# Side-chain swaps in an antibody against a DUF3052 protein

The target is a DUF3052 domain-containing protein from an unclassified Azospirillum.

Target sequence: MPDTLPETLLLTPGTRARLIGLPKSLAPLFEPLPPGVHLNESGAEPAGWLMLFAKDRPALDAFATVAVSEVAYDGVLWIAHREDHLPADTVRQAMEPFGFDAVAAAPLTEAWMALRFRPKERVAPEI

Starting antibody Fv, numbered sequentially along each chain: VH: QVQLKESGPGLVAPSQSLSITCTVSGFSLSSYIINWIRQPPGKGLEWLGMISVNGRTYYNSALKSRLSITKDNSKSQVFLKMNSLQTDDTARYYCARLDYTEDYALYLAYWGQGTLVTVSA VL: DIQMTQTTSSLSASLGDRVTISCRASHDIYKNLNWYQQKPDGTLKLLIYYASTLQSGVPSRFSGSGSGTDYSLTISNLEQEDVATYFCQQHSPPTVTFGGGTKLEIK

Predicted complex (target, then binder):
């Protein structure tokens, strides 16, 4: 059985989740949500799962600060991008000053890819 | 109404530590990033650092070894600590809230009035 | 890494004048450039964000323009209350960088 999109994106039941900059055309990707997922819930708590949609370099430069700030420490952080507008290497470079490394990639559509980031100190060296 | 107010010691001796409190009202600290900025007399603005929603901090690299920013969401307070003060740390110290728009603009929309700290023997 | 330069540190003008304050970035900042007014009492206020968008409550005689590395703030019909120091500011996330400031005085 192939993984569902939520399984691929590590979006687990009961998670407080946040989507930043979600294009209208991509809204169906996140319907239905896993049971008990609270999407964009107003409130104070950092999200256990967050995806930022960075349409271009200015959006990435502006909103990386917001994404890093609002995801829980070592929560699941995805940066979604279009390769033809925003190459993956540019996304990795923008996240470097925040102290984050890319650890995985997942396709969302033919046009959109997602990169998952973790704090550098959580990326284990090879054994 | 969104308000930020800094409270500091006024006068501090060299080599000691500075502690300043930013008390906020009209918004939840758990939802916004707070920045610290200082201005020495007759000089420009110098960014010191920020504390994020999740408590992660980033500092001006020239000062990072002496700075600590913390917060208490339940008290609506952000704390700046600076160690090993020297006379050139004399400045007005500000806290400011980072805001953003859906069009990806970031800006410091709301500032405290600032508190003057003098480092003198 | 990005440096912000306001080459004019002090500017003197007459009431009713049109003044322009310049700000240059060392690299393209993609219009992520804000302008702040500091009154003589030290009070800071946001005037303009994203190069040209006027903050709510700011008089329409203030305007911003620019792209790439070159930005400017224009004050038309200068008034006595415009006596202040004006700072440009940009985000090079996670850091924040200010220009050196331009002090505006009335002759």
């Amino acid at each position: 059985m192939p993984d569902t999109l939520p399984e691929t994106l590590l979006l687990t039941p009961g998670t407080r989740a946040r989507l930043i900059g979600l294009p209208k055309s991509l809204a169906p990707l996140f319907e239905p949500l896993p049971p008990g997922v609270h999407l964009n819930e107003s409130g104070a708590e950092p999200a256990g799962w967050l995806m930022l949609f960075a349409k271009d370099r200015p959006a990435l430069d502006a909103f990386a600060t917001v994404a890093v700030s609002e995801v829980a420490y070592d929560g699941v952080l995805w940066i979604a991008h279009r390769e033809d507008h925003l190459p993956a290497d540019t996304v990795r470079q923008a996240m470097e000053p925040f102290g984050f490394d890319a650890v995985a990639a997942a396709p969302l559509t033919e046009a959109w890819m997602a990169l998952r980031f973790r704090p550098k100190e959580r990326v284990a060296p090879e054994i | 109404q969104v308000q930020l107010k800094e409270s500091g010691p006024g006068l501090v001796a060299p080599s000691q530590s500075l502690s300043i409190t930013c008390t906020v009202s009209g918004f939840s600290l758990s939802s916004y990033i707070i920045n610290w900025i200082r201005q020495p007399p007759g000089k420009g603005l110098e960014w010191l650092g920020m504390i994020s929603v999740n408590g992660r901090t980033y500092y001006n690299s020239a000062l990072k070894s002496r700075l600590s920013i913390t917060k208490d969401n339940s008290k609506s307070q952000v704390f700046l600590k600076m160690n090993s003060l020297q006379t050139d740390d004399t400045a007005r110290y500000y806290c400011a809230r980072l805001d953003y728009t859906e069009d990806y603009a970031l800006y410091l929309a709301y500032w405290g009035q600032g508190t003057l700290v003098t480092v003198s023997a | 890494d990005i440096q912000m330069t306001q080459t004019t540190s002090s500017l003197s003008a007459s009431l009713g004048d049109r003044v322009t304050i310049s700000c240059r970035a060392s690299h393209d900042i993609y219009k992520n450039l804000n302008w702040y007014q500091q009154k003589p009492d030290g009070t800071l206020k946001l005037l303009i964000y994203y190069a040209s968008t006027l903050q709510s409550g700011v008089p329409s005689r203030f305007s911003g323009s620019g792209s790439g590395t070159d930005y400017s703030l224009t004050i038309s019909n200068l008034e006595q209350e415009d006596v202040a120091t004006y700072f440009c500011q940009q985000h090079s996330p996670p850091t924040v960088t200010f220009g050196g400031g331009t002090k505006l005085e009335i002759k």

All structures and outcomes here are computed rather than measured, so real binding may differ.

## Mutant 1

Problem: Heavy Ile33 rests against target Ser69. What happens with valine in its place?

Solution: Predicted affinity falls sharply, and the starting design remains the reference for comparison. The mutant cannot be placed confidently on the target, so contacts offer no explanation, though valine may be too short to fill the space.

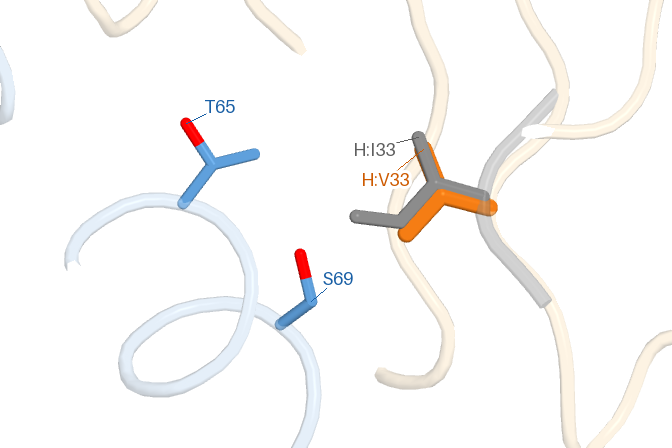
Valine (orange) in place of heavy Ile33 (gray), with target Thr65 and Ser69 (blue). In every panel, a dashed line is a polar contact in that particular model; the text counts only contacts that most of the models share.

## Mutant 2

Problem: Heavy Tyr104 lies against target Lys55, Ala59 and Phe63. How does leucine fare there?

Solution: The swap is predicted to be very damaging and is dropped. Leucine keeps target Ala59 and Phe63 but loses Lys55, suggesting that hydrophobicity alone cannot replace a flat ring with a polar tip.

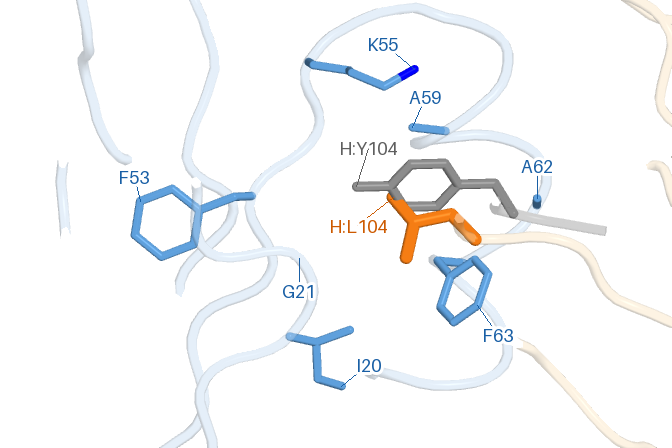
Leucine in place of heavy Tyr104, with target Lys55, Ala59 and Phe63.

## Mutant 3

Problem: Heavy Tyr104 contacts target Lys55, Ala59 and Phe63, while light Tyr30 contacts target Arg57 and Pro58. What does histidine in place of both do?

Solution: The pair is predicted to be tolerated, without displacing the reference. Heavy His104 only grazes target Ala62 and Phe63, and light His30 retains target Pro58. These thinner contacts do not explain the tolerance.

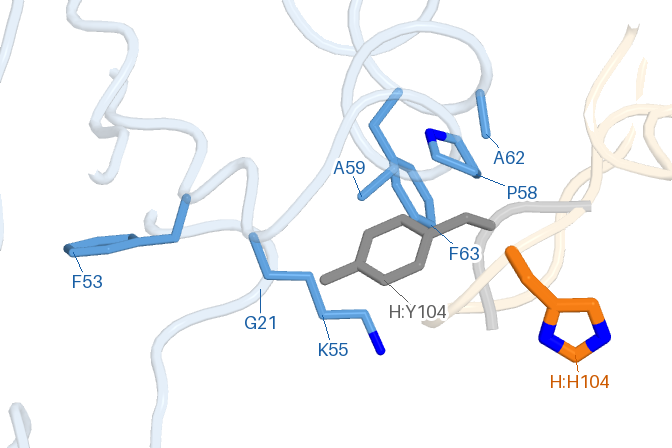
Histidine in place of heavy Tyr104, with target Lys55, Ala59, Ala62 and Phe63.

## Mutant 4

Problem: Heavy Ser52 touches Ser69 on a target helix. What follows from asparagine in its place?

Solution: Predicted affinity rises, making this mutant the reference. Heavy Asn52 touches the same serine and finds no new partner, so the contacts leave the gain unexplained.

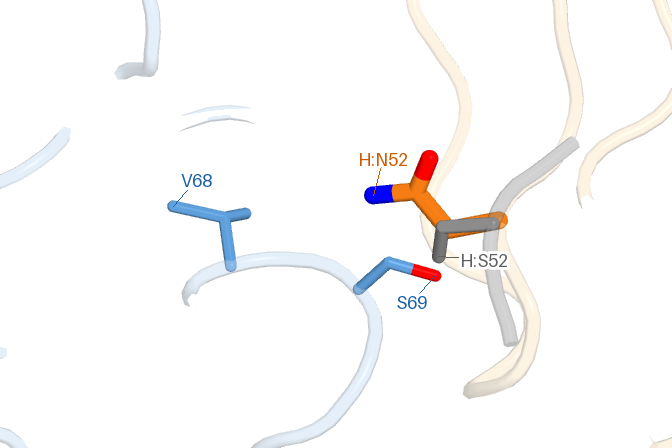
Asparagine in place of heavy Ser52, with target Val68 and Ser69.

## Mutant 5

Problem: Heavy Asn54 hydrogen-bonds to the target backbone at Val68, Ser69 and Val71, whereas light Asn32 has no steady partner. What happens with serine in place of heavy Asn54 and leucine in place of light Asn32?

Solution: Together they are predicted to stabilize the complex, and both are kept. Heavy Ser54 retains only the bond between its backbone and that of target Ser69, while light Leu32 meets target Asp61 and Ala62. The added packing may outweigh the lost bonds, but neither swap is tested alone.

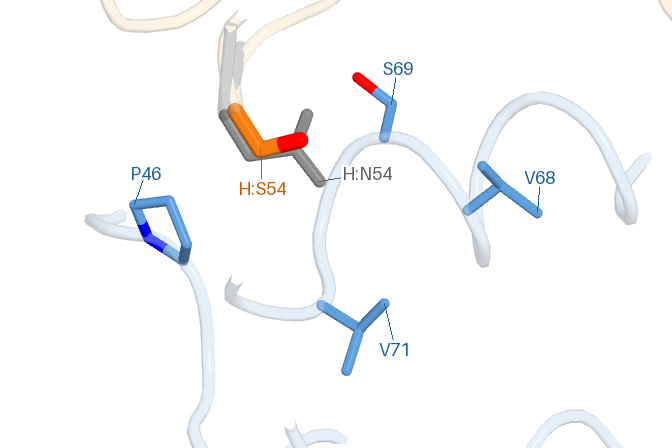
Serine in place of heavy Asn54, with target Val68, Ser69 and Val71.

## Mutant 6

Problem: Heavy Ser54 bonds to the backbone of target Ser69. Heavy Arg56 bonds to the backbone of target Phe98, lies against Phe100 and forms a salt bridge with Glu121. How do threonine in place of Ser54 and lysine in place of Arg56 fare?

Solution: Predicted affinity decreases greatly, so the reference stands. Heavy Thr54 trades its bond for contact with target Pro46, which heavy Val53 loses, and heavy Lys56 merely brushes target Phe98. Lysine keeps the charge but probably cannot bridge several partners as arginine's broad guanidinium group does. Threonine may share the blame.

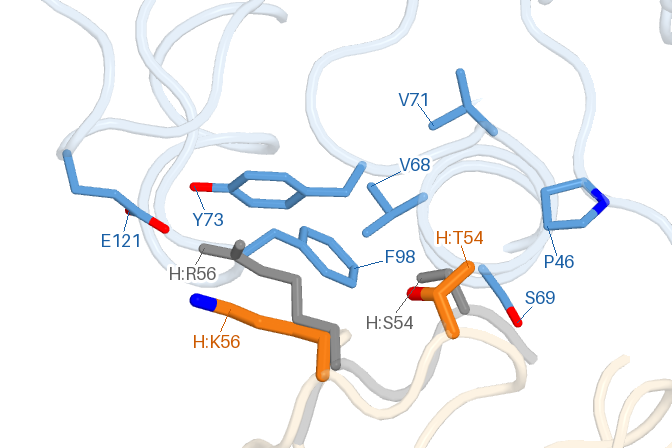
Threonine in place of heavy Ser54 and lysine in place of heavy Arg56, with target Pro46, Ser69, Phe98 and Glu121.

## Mutant 7

Problem: Heavy Ile33 touches target Ser69. Heavy Tyr100 hydrogen-bonds to target Arg18 and Glu70 and covers Phe63 and Val66. What results from leucine in place of Ile33 and asparagine in place of Tyr100?

Solution: The pair is predicted to destabilize the complex severely and is discarded. No reliable binding arrangement emerges, leaving the cause uncertain. Asparagine lacks tyrosine's reach and ring, and leucine branches differently from isoleucine; either could matter.

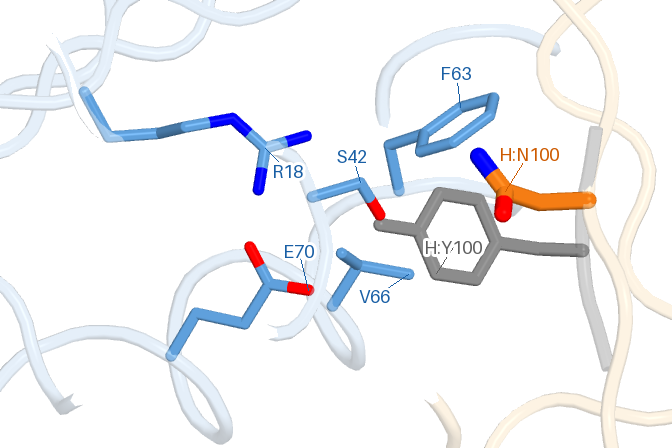
Asparagine in place of heavy Tyr100, with target Arg18, Phe63, Val66 and Glu70.

## Mutant 8

Problem: Heavy Asn52 sits against target Ser69. What does threonine do there?

Solution: Predicted affinity hardly moves, and asparagine stays. Threonine keeps the serine contact. Heavy Met50 gains target Thr65 and heavy Ser54 gains target Pro46, while heavy Ser31 and Val53 lose target Gly43 and Pro46, respectively. The shifts may cancel out.

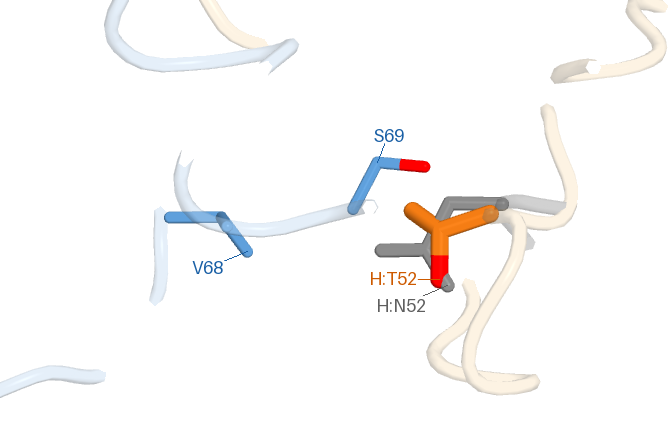
Threonine in place of heavy Asn52, with target Val68 and Ser69.

## Mutant 9

Problem: Heavy Asn52 touches target Ser69, and heavy Ala105 has no lasting target contact. What happens with phenylalanine in place of Asn52 and glycine in place of Ala105?

Solution: Predicted affinity increases, and both swaps enter the reference. Heavy Phe52 spreads across target Thr65, Val68, Ser69 and Phe98, although heavy Ser31 and Val53 release target Gly43 and Pro46. Heavy Gly105 gains no partner. The benefit could come from the ring's packing or from glycine's backbone freedom.

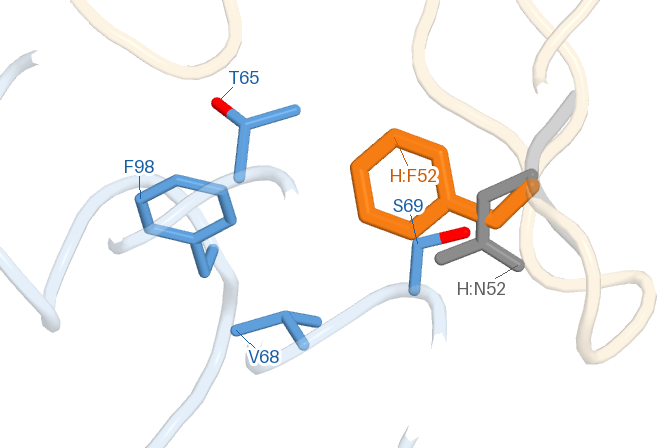
Phenylalanine in place of heavy Asn52, with target Thr65, Val68, Ser69 and Phe98.

## Mutant 10

Problem: Heavy Ser30 skims target Ala44. Heavy Tyr104 now hydrogen-bonds to target Lys55 and covers Pro58, Ala59, Ala62 and Phe63. How do asparagine in place of Ser30 and histidine in place of Tyr104 fare?

Solution: Predicted affinity falls, and neither is kept. Heavy Asn30 settles against target Ala44, but heavy His104 loses target Lys55 and Phe63. Those losses may be responsible, although histidine's tolerance in mutant 3 suggests that the companion swap or the surroundings matter.

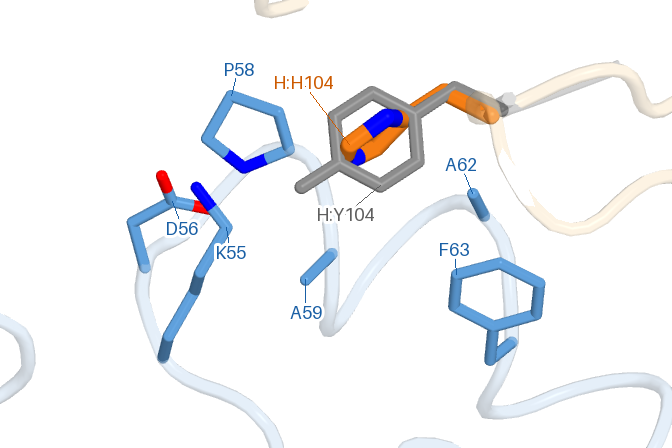
Histidine in place of heavy Tyr104, with target Lys55, Pro58, Ala59, Ala62 and Phe63.

## Mutant 11

Problem: Heavy Phe52 spans target Thr65, Val68, Ser69 and Phe98. What follows from the original serine in its place?

Solution: The swap is predicted to be tolerated, with the reference unchanged. Serine touches only target Ser69, while heavy Met50 picks up target Thr65. The ring thus seems dispensable, hinting that heavy Gly105 contributes to the gain in mutant 9.

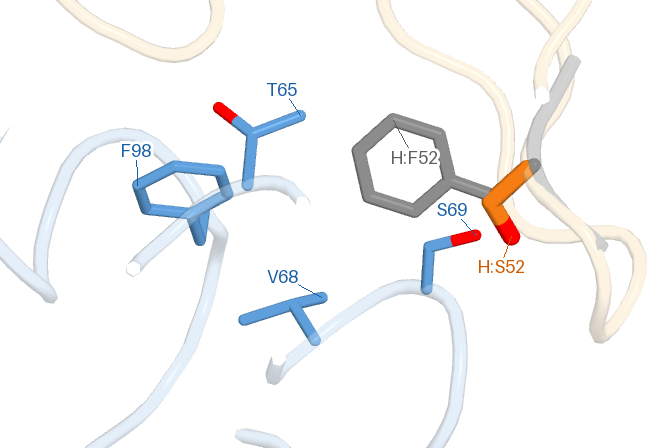
Serine in place of heavy Phe52, with target Thr65, Val68, Ser69 and Phe98.

## Mutant 12

Problem: Light Tyr30 leans on target Arg57, and light Leu32 on target Asp61 and Ala62. What happens with threonine in place of Tyr30 and histidine in place of Leu32?

Solution: Predicted affinity stays about level, and the reference holds. Light His32 keeps leucine's partners and adds a hydrogen bond to the backbone of target Pro58. Light Thr30 only grazes target Asp61, which light Pro93 no longer touches. The new bond may offset the lost packing.

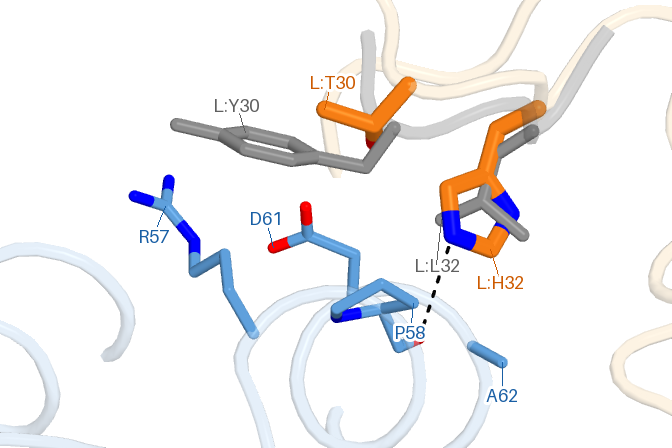
Threonine in place of light Tyr30 and histidine in place of light Leu32, with target Arg57, Pro58, Asp61 and Ala62.

## Mutant 13

Problem: Heavy Tyr58 lies against target Phe98 and bonds to its backbone. Heavy Tyr104 engages target Lys55, Pro58, Ala59, Ala62 and Phe63. What results from arginine in place of Tyr58 and histidine in place of Tyr104?

Solution: The pair is predicted to be highly damaging and is dropped. Heavy Arg58 touches target Phe98 without the bond, heavy His104 keeps only target Pro58, and heavy Arg56 loses target Phe100. Weakening two patches at once plausibly explains the size of the loss.

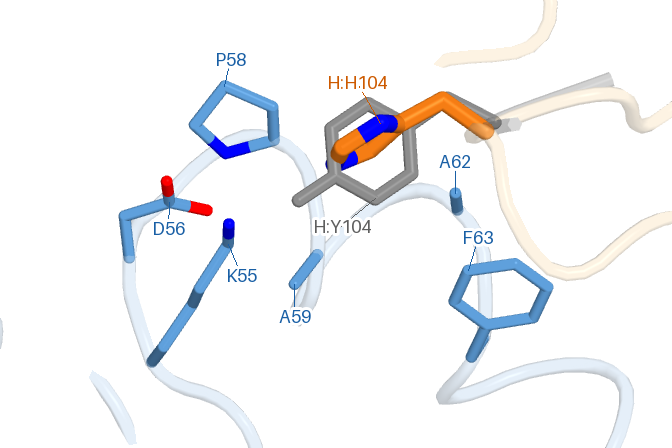
Histidine in place of heavy Tyr104, with target Lys55, Pro58, Ala59, Ala62 and Phe63.

## Mutant 14

Problem: Heavy Phe52 covers target Thr65, Val68, Ser69 and Phe98, and heavy Ser54 bonds to the backbone of target Ser69. How do valine in place of Phe52 and asparagine in place of Ser54 fare?

Solution: Predicted affinity rises, and this becomes the reference. Heavy Val52 touches only target Ser69. Heavy Asn54 keeps the backbone bond, meets target Pro46 and again bonds to the backbone of target Val68 and Val71. Heavy Met50, Val53 and Tyr58 gain target Thr65, Ser69 and Val68, respectively. Compact valine may let the loop settle while the amide anchors it, but their contributions are not separated.

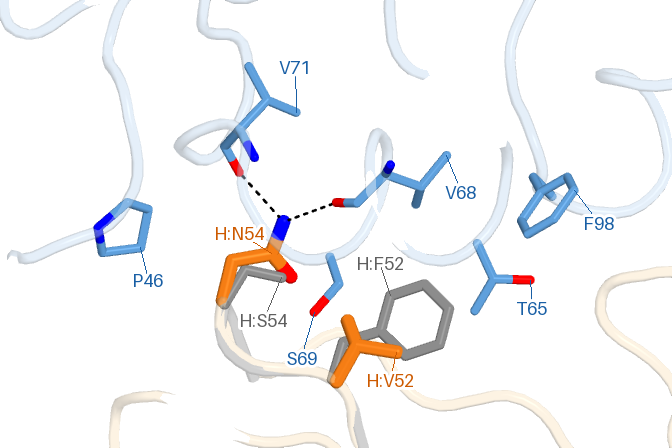
Valine in place of heavy Phe52 and asparagine in place of heavy Ser54, with target Pro46, Val68, Ser69 and Val71.

## Mutant 15

Problem: Light Leu32 contacts target Asp61 and Ala62, and light Pro94 contacts target Pro97 and Phe98. What happens with proline in place of Leu32 and leucine in place of Pro94?

Solution: Predicted affinity falls steeply, so neither is kept. Light Leu94 holds the same partners, but light Pro32 has no steady contact and heavy Tyr104 loses target Pro58. Proline may be too short or rigid at light position 32, though the other swap could also contribute.

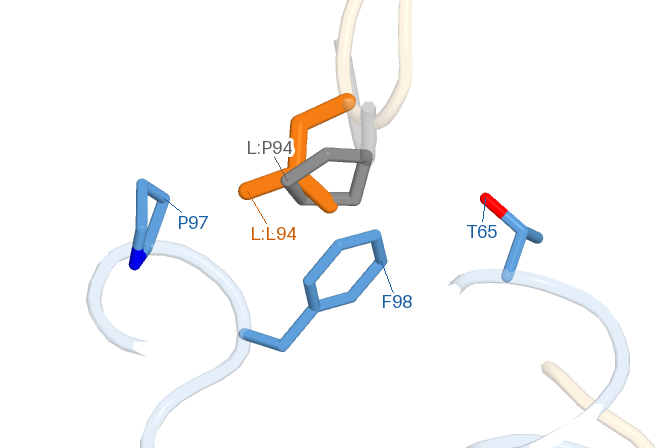
Leucine in place of light Pro94, with target Thr65, Pro97 and Phe98.

## What the target wants

Mutant 14 is the best design overall, with predicted affinity far above the start and a confidently modelled interface. It has valine in place of heavy Ser52, glycine in place of heavy Ala105 and leucine in place of light Asn32.

Its sequence: VH: QVQLKESGPGLVAPSQSLSITCTVSGFSLSSYIINWIRQPPGKGLEWLGMIVVNGRTYYNSALKSRLSITKDNSKSQVFLKMNSLQTDDTARYYCARLDYTEDYGLYLAYWGQGTLVTVSA VL: DIQMTQTTSSLSASLGDRVTISCRASHDIYKLLNWYQQKPDGTLKLLIYYASTLQSGVPSRFSGSGSGTDYSLTISNLEQEDVATYFCQQHSPPTVTFGGGTKLEIK

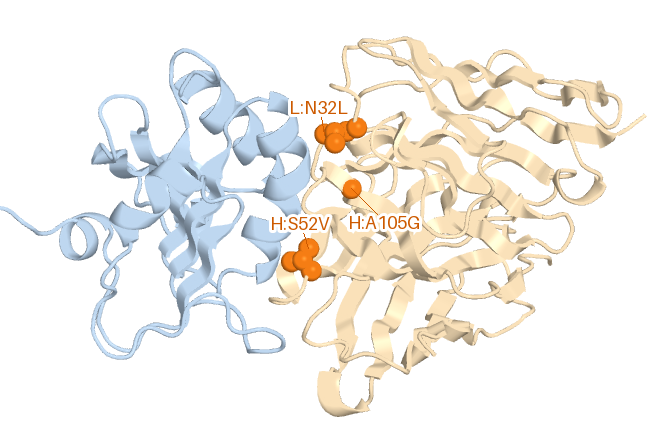
The whole final complex, with the target pale blue, the binder pale orange and side chains that differ from the start as orange spheres.

The predictions favor rings and nonpolar side chains along the target's helical surface: heavy Tyr100 over target Phe63 and Val66, heavy Tyr104 over target Ala59 and Phe63, and heavy Ile33 beside target Ser69. Light position 32 appears to suit a side chain that reaches target Asp61 and Ala62, as leucine and histidine do. Heavy position 52 accepts varied sizes, and glycine at heavy 105 may help indirectly.

They also favor hydrogen bonds to the target's backbone, from heavy Arg56 and Tyr58 at target Phe98 and, less essentially, from heavy Asn54 at target Val68 and Val71.

The clearest swaps to avoid are valine at heavy 33 and leucine at heavy 104, each predicted to be very damaging alone. Replacing heavy Arg56, Tyr58, Tyr100 or light Pro94, or introducing threonine at heavy 54 or proline at light 32, also looks risky, though that evidence comes only from paired swaps.